A tryptophan on a strand, with glutamates and other aromatic side chains for company, marks this site on a DUF6881 domain-containing protein from Flavobacterium. The binder is a nanobody. Every structure and effect described here is computed, and none rests on a binding measurement.

Target sequence: MKYYKINWTHEFIEEPFLVFIEINENGFEEKKIEFYKDSVIKIASNDFERETFLNPDKFYIEDYNYQSYKERISAVEISKIYFNMEWEKAIHMQCTNMPL

Starting nanobody: QVQLVESGGRLVQTGGSLRLSCAASGDDFRKTVLGWFRQAPGKEREFVAAISWSGRVTYYADSVAGRFTISRDNAKNTVALQMNSLKPEDTAIYYCAANYIGLIPGPYRYWGQGTQVTVSS

Numbering runs sequentially along each chain and follows no antibody scheme. Swaps are always in the nanobody, and each candidate is built on and compared with the current lead, initially the starting design.

The first candidate has lysine in place of Ile104 and histidine in place of Gly106, both in CDR3. The isoleucine rests against the target's Trp8 and Glu71, while the glycine grazes its Tyr66. Predicted affinity falls sharply, and no reliable pose emerges. Charge beside the tryptophan or crowding at the glycine could be responsible.

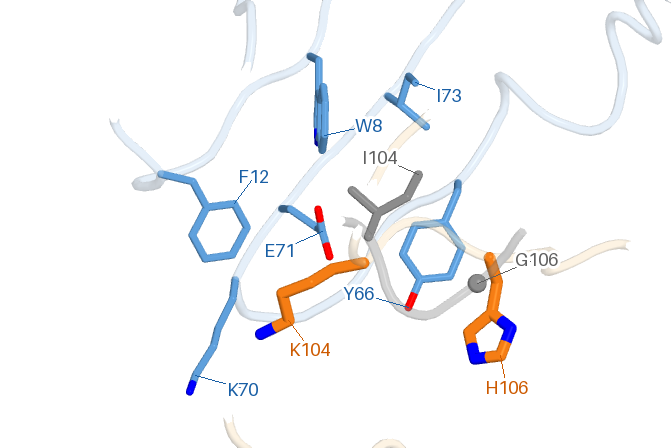
Lys104 and His106 (orange) replace isoleucine and glycine (gray), with target residues including Trp8, Tyr66 and Glu71 in blue. These views use one predicted model apiece and draw its polar contacts as dashes; the text follows the consensus of the predictions, so the two can differ.

Next come threonine in place of Asp28 in CDR1 and lysine in place of Arg109 in CDR3. The aspartate touches target Pro56; the arginine lies against target Tyr60 and forms a salt bridge with Asp63. The pair seems to hurt predicted binding badly. The binding mode becomes uncertain, and neither swap can be singled out.

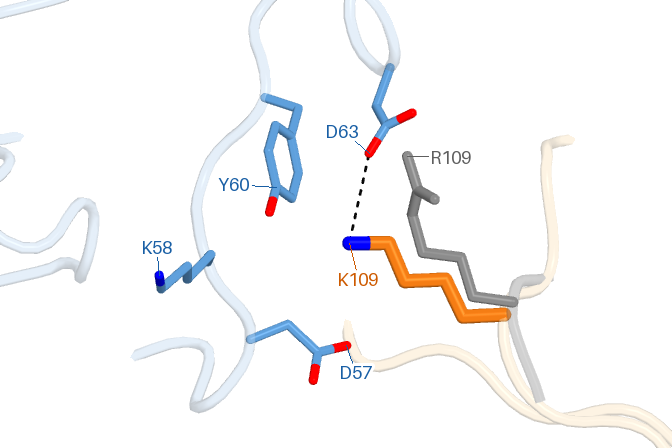
Lysine in place of Arg109, with target Asp57, Tyr60 and Asp63.

Valine in place of Ile101 trims a CDR3 side chain that meets the target's helical Asp63 and Tyr64. Per the model, binding weakens. Valine keeps Tyr64 but trades Asp63 for Asn55, suggesting that isoleucine's extra carbon helps fill the space beside the helix.

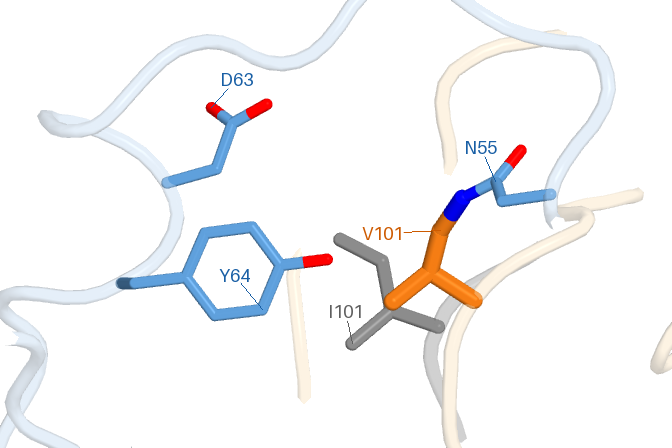
Valine in place of Ile101, with target Asn55, Asp63 and Tyr64.

Glutamate in place of Tyr59 changes the CDR2 residue that leans on target Phe12. Predicted affinity decreases, and the model cannot place the nanobody with confidence. A carboxylate is probably a poor partner for a phenyl ring on an already acidic loop.

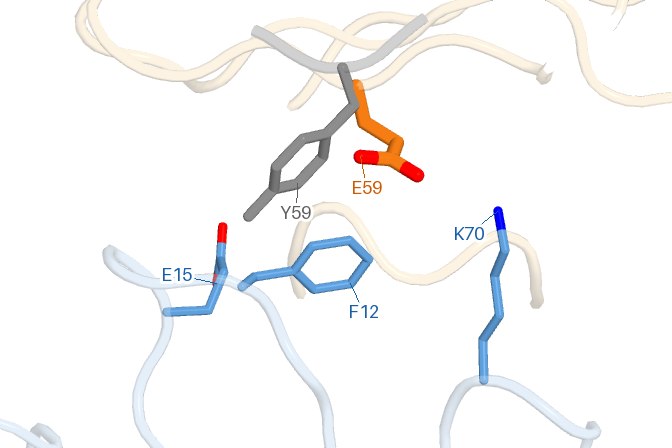
Glutamate in place of Tyr59, with target Phe12, Glu15 and Lys70.

Proline in place of Leu103 comes with phenylalanine in place of Ile104. The leucine touches target Glu15, and the isoleucine touches Trp8 and Glu71. In the prediction, the combination does serious harm and leaves no dependable pose. Either a stiffened backbone or a bulky ring might distort CDR3.

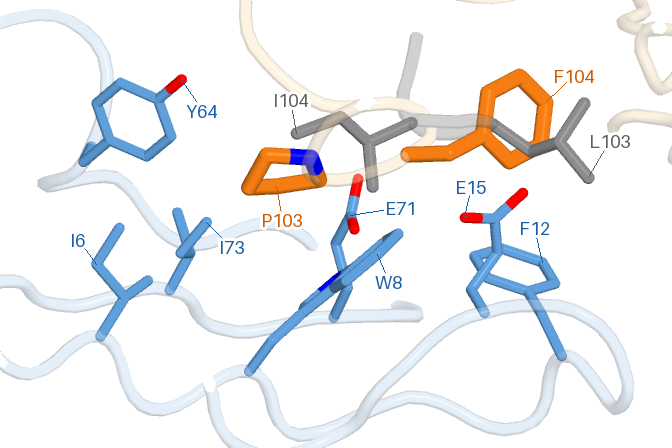
Pro103 and Phe104 in place of leucine and isoleucine, with target Trp8, Phe12, Glu15 and Glu71.

Leucine in place of Tyr59 returns to the contact with target Phe12. Modelled binding moves neither up nor down to any real extent. Leucine keeps the contact, and the nanobody's Asp62 gains a salt bridge with target Lys70. Given the glutamate result, nonpolar surface seems to matter more here than the ring itself. The current lead keeps its tyrosine.

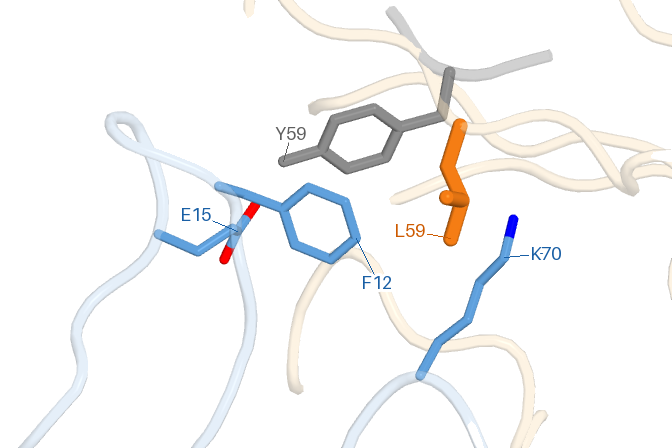
Leucine in place of Tyr59, with target Phe12, Glu15 and Lys70.

Another candidate has methionine in place of Tyr100 and asparagine in place of Arg109. The CDR3 tyrosine covers target Asn55, Pro56 and Asp57, and the arginine reaches Tyr60 and Asp63. Predicted affinity drops steeply, with no trustworthy pose. A ring and a positive charge disappear together, so their shares of the loss are unknown.

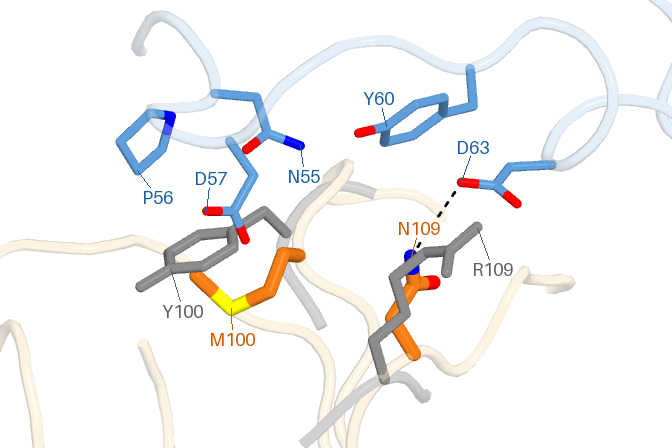
Met100 and Asn109 in place of tyrosine and arginine, with target Pro56, Asp57, Tyr60 and Asp63.

Glycine in place of Leu103 removes the side chain touching target Glu15. This swap seems to hurt greatly in the model, which no longer settles on a binding mode. Lost nonpolar bulk and a floppier CDR3 are both plausible causes.

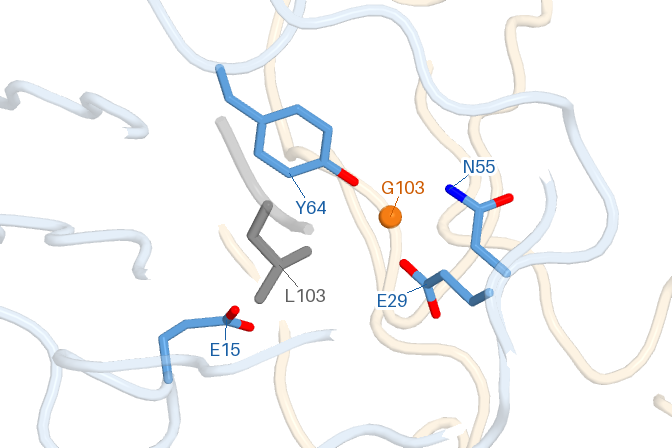
Glycine in place of Leu103, laid onto the earlier design's pose, with target Glu15, Asn55 and Tyr64.

Leucine in place of Trp53 alters the CDR2 residue lying against the target's Phe53. Per the model, binding moves far downward and the pose becomes unreliable. Leucine may be too short to replace the broad indole, and it offers nothing to nearby acidic groups.

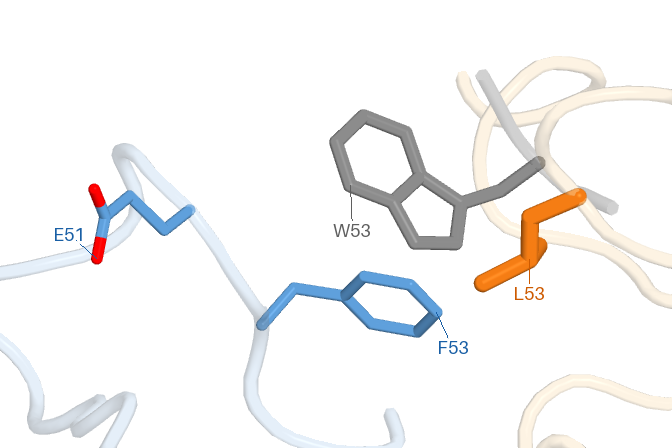
Leucine in place of Trp53, with target Glu51 and Phe53.

Arginine in place of Trp53 changes the same contact with target Phe53. Predicted affinity increases, and this candidate becomes the current lead. Arginine still touches the phenylalanine and adds a salt bridge to target Glu15, so reach and positive charge probably explain its advantage. Elsewhere, the nanobody's Ser52 and Arg56 engage target Glu14, and its Ile104 gains a backbone hydrogen bond to target Glu71.

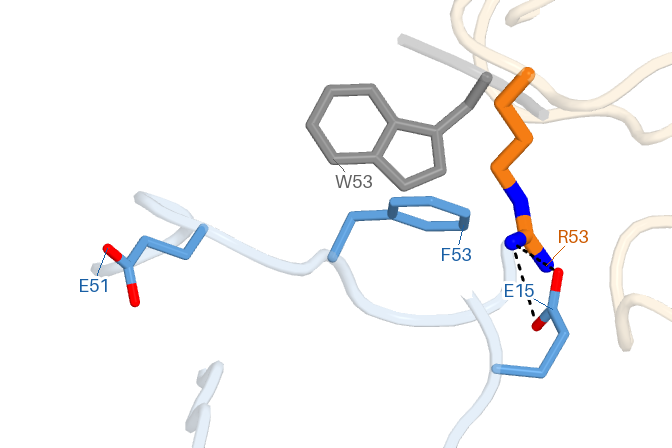
Arginine in place of Trp53, with target Glu15, Glu51 and Phe53.

Leucine in place of Ile104 reshapes a residue that now touches target Phe12 as well as bonding to Glu71. The swap seems to hurt predicted binding. Both contacts survive, although the nanobody's Tyr59 shifts from target Phe12 to Lys70. The contacts offer little explanation; isoleucine's branching may simply fit better.

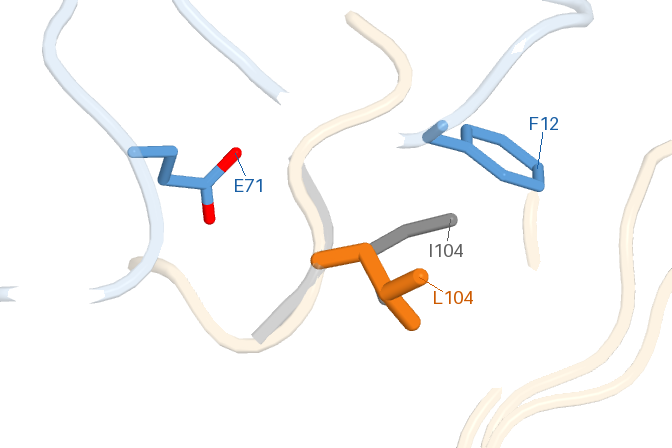
Leucine in place of Ile104, with target Phe12 and Glu71.

Isoleucine in place of Pro105 changes a CDR3 residue resting on target Lys70. Modelled binding moves upward, and the swap joins the current lead. Isoleucine spreads across target Ser68, Tyr69 and Lys70 and makes a backbone hydrogen bond to Glu71. The gain plausibly comes from wider packing and from the backbone NH that proline lacks.

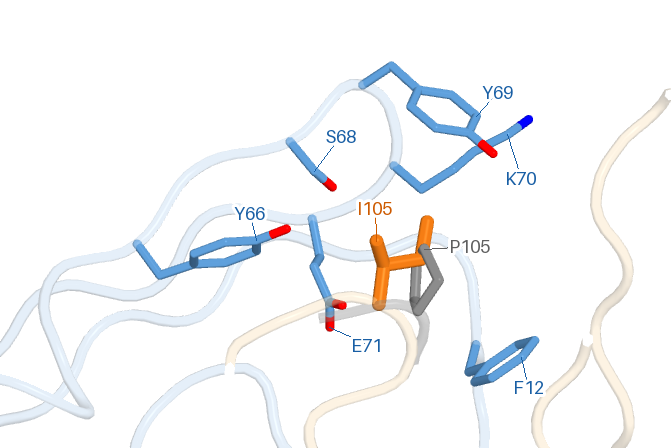
Isoleucine in place of Pro105, with target Ser68, Tyr69, Lys70 and Glu71.

Tyrosine in place of Val57, a CDR2 residue touching target Glu14, is paired with asparagine in place of Ile104, the neighbour of target Phe12 and Glu71. Predicted affinity decreases. Tyrosine extends along target residues 12 to 14, and asparagine adds a hydrogen bond to the backbone of target Glu11. However, the nanobody's Tyr59 loses Phe12 and its Ile105 loses Tyr69. The new contacts may not repay that packing, though neither swap is isolated.

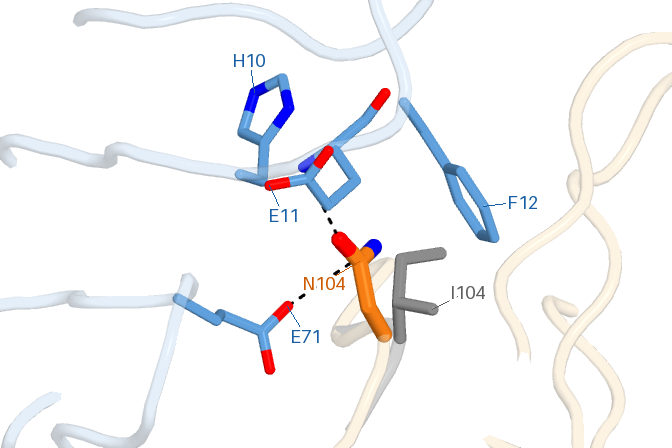
Asparagine in place of Ile104, with target Glu11, Phe12 and Glu71.

Asparagine in place of Asp28, beside target Pro56, comes with threonine in place of Val57, beside target Glu14. Together they seem to help predicted binding, and both are carried forward. Asparagine keeps Pro56, while threonine touches Phe12 and hydrogen bonds to Glu15, as Ser52 now does. The nanobody's Arg53 switches from target Glu15 to Glu34, close to the like charge of Lys32, and its Arg109 leaves Tyr60 and Asp63. The added hydroxyl and the removed negative charge could each suit this acidic surface.

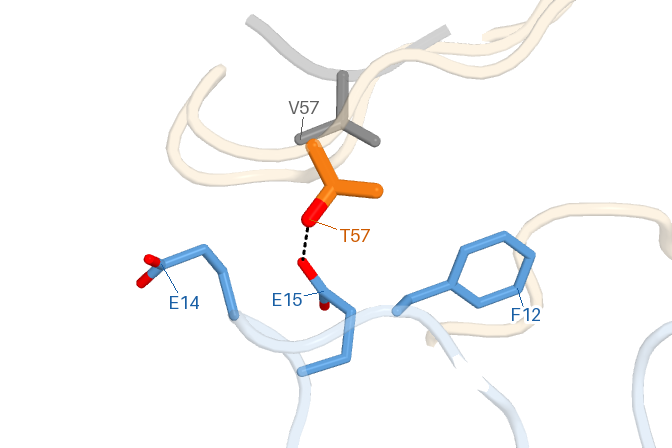
Threonine in place of Val57, with target Phe12, Glu14 and Glu15.

Threonine in place of Gly106 adds a side chain where the backbone now hydrogen bonds to target Glu71. Per the model, binding is much weaker. Threonine touches target Tyr66, but the backbone bond is lost, as is the salt bridge from the nanobody's Arg53 to Glu34. Branching so near the backbone may disturb the loop's shape.

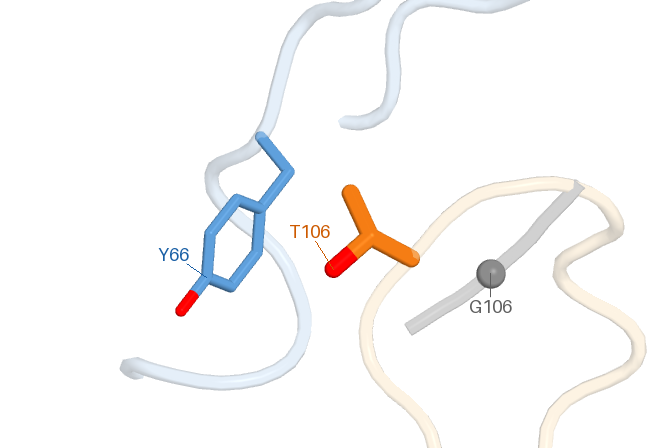
Threonine in place of Gly106, with target Tyr66.

Glutamine in place of Tyr100 removes the ring lying over target Pro56 and Asp57. Predicted affinity falls a long way. Glutamine keeps both contacts and gains a backbone hydrogen bond to target Asn55, but the nanobody's Arg109 moves from Asp57 back to Asp63, and Arg53 loses Glu34. A flat ring against the proline probably steadies this part of the interface.

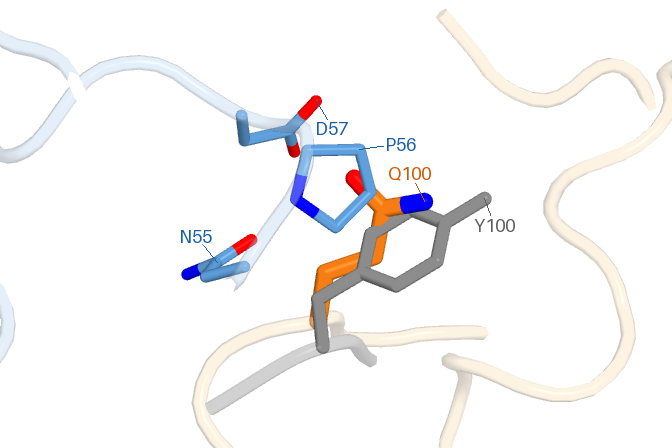
Glutamine in place of Tyr100, with target Asn55, Pro56 and Asp57.

Glycine in place of Leu103 is combined with lysine in place of Arg109. In the current lead, the leucine nestles against target Trp8, Glu71 and Ile73, and the arginine pairs with Asp57. The combination seems very damaging to predicted binding. Lysine keeps the salt bridge, whereas glycine only brushes the leucine's partners. Since glycine alone was also costly, the emptied space is the likelier cause.

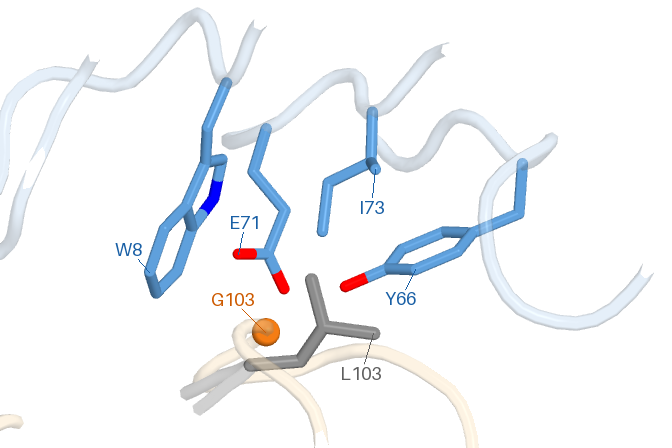
Glycine in place of Leu103, with target Trp8, Tyr66, Glu71 and Ile73.

Leucine in place of Gly106 revisits the residue whose backbone bonds to target Glu71. Modelled binding moves downward. Leucine keeps that bond, which may explain why it costs less than threonine, and adds contacts with target Tyr66, Gln67, Ser68 and Arg72. Yet the nanobody's Arg53 again loses Glu34, suggesting that a side chain here shifts the wider fit.

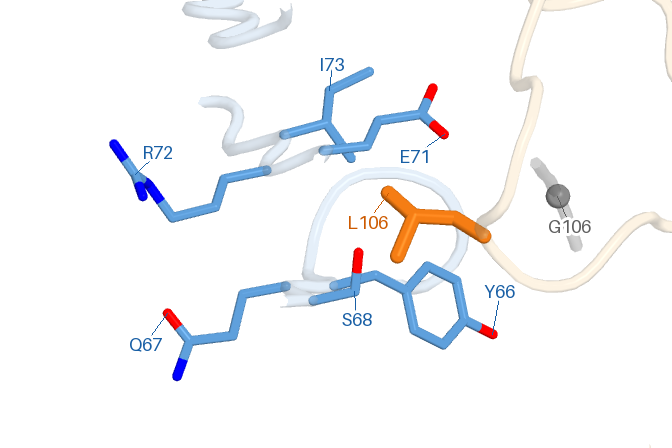
Leucine in place of Gly106, with target Tyr66, Ser68, Glu71 and Arg72.

The best design overall carries Asn28, Arg53, Thr57 and Ile105. It is predicted to bind far better than the starting nanobody, and its interface is modelled with confidence.

Final nanobody: QVQLVESGGRLVQTGGSLRLSCAASGDNFRKTVLGWFRQAPGKEREFVAAISRSGRTTYYADSVAGRFTISRDNAKNTVALQMNSLKPEDTAIYYCAANYIGLIIGPYRYWGQGTQVTVSS

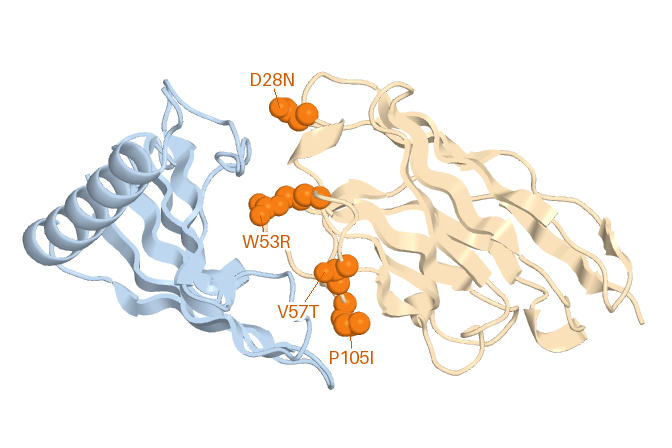
The final complex, with the target pale blue, the nanobody pale orange and the side chains that differ from the start as orange spheres.

The predictions favor a CDR3 that brings nonpolar side chains to the target's aromatic residues: Ile101 against Tyr64, Leu103 against Trp8 and Ile73, and Ile104 against Trp8 and Phe12. Nanobody positions 104 to 106 also make backbone hydrogen bonds to target Glu71, with isoleucine preferred over proline at 105 and glycine preferred at 106. Tyr100 is best kept over target Pro56, with Arg109 and Tyr110 engaging target Asp57, although neither of those two is tested alone.

In CDR2, the predictions favor positive charges and hydrogen bond donors facing the target's glutamates: Arg53 for Glu34, Arg56 for Glu14, and Ser52 and Thr57 for Glu15. The evidence for Thr57 is shared with Asn28. Position 59 takes tyrosine or leucine against target Phe12, and in CDR1 Lys31 pairs with target Glu49 beside Phe53. The swaps to avoid are those that shrink 101 or 103, replace the ring at 100, reshape 104, add a side chain at 106, or put leucine at 53 or an acid at 59.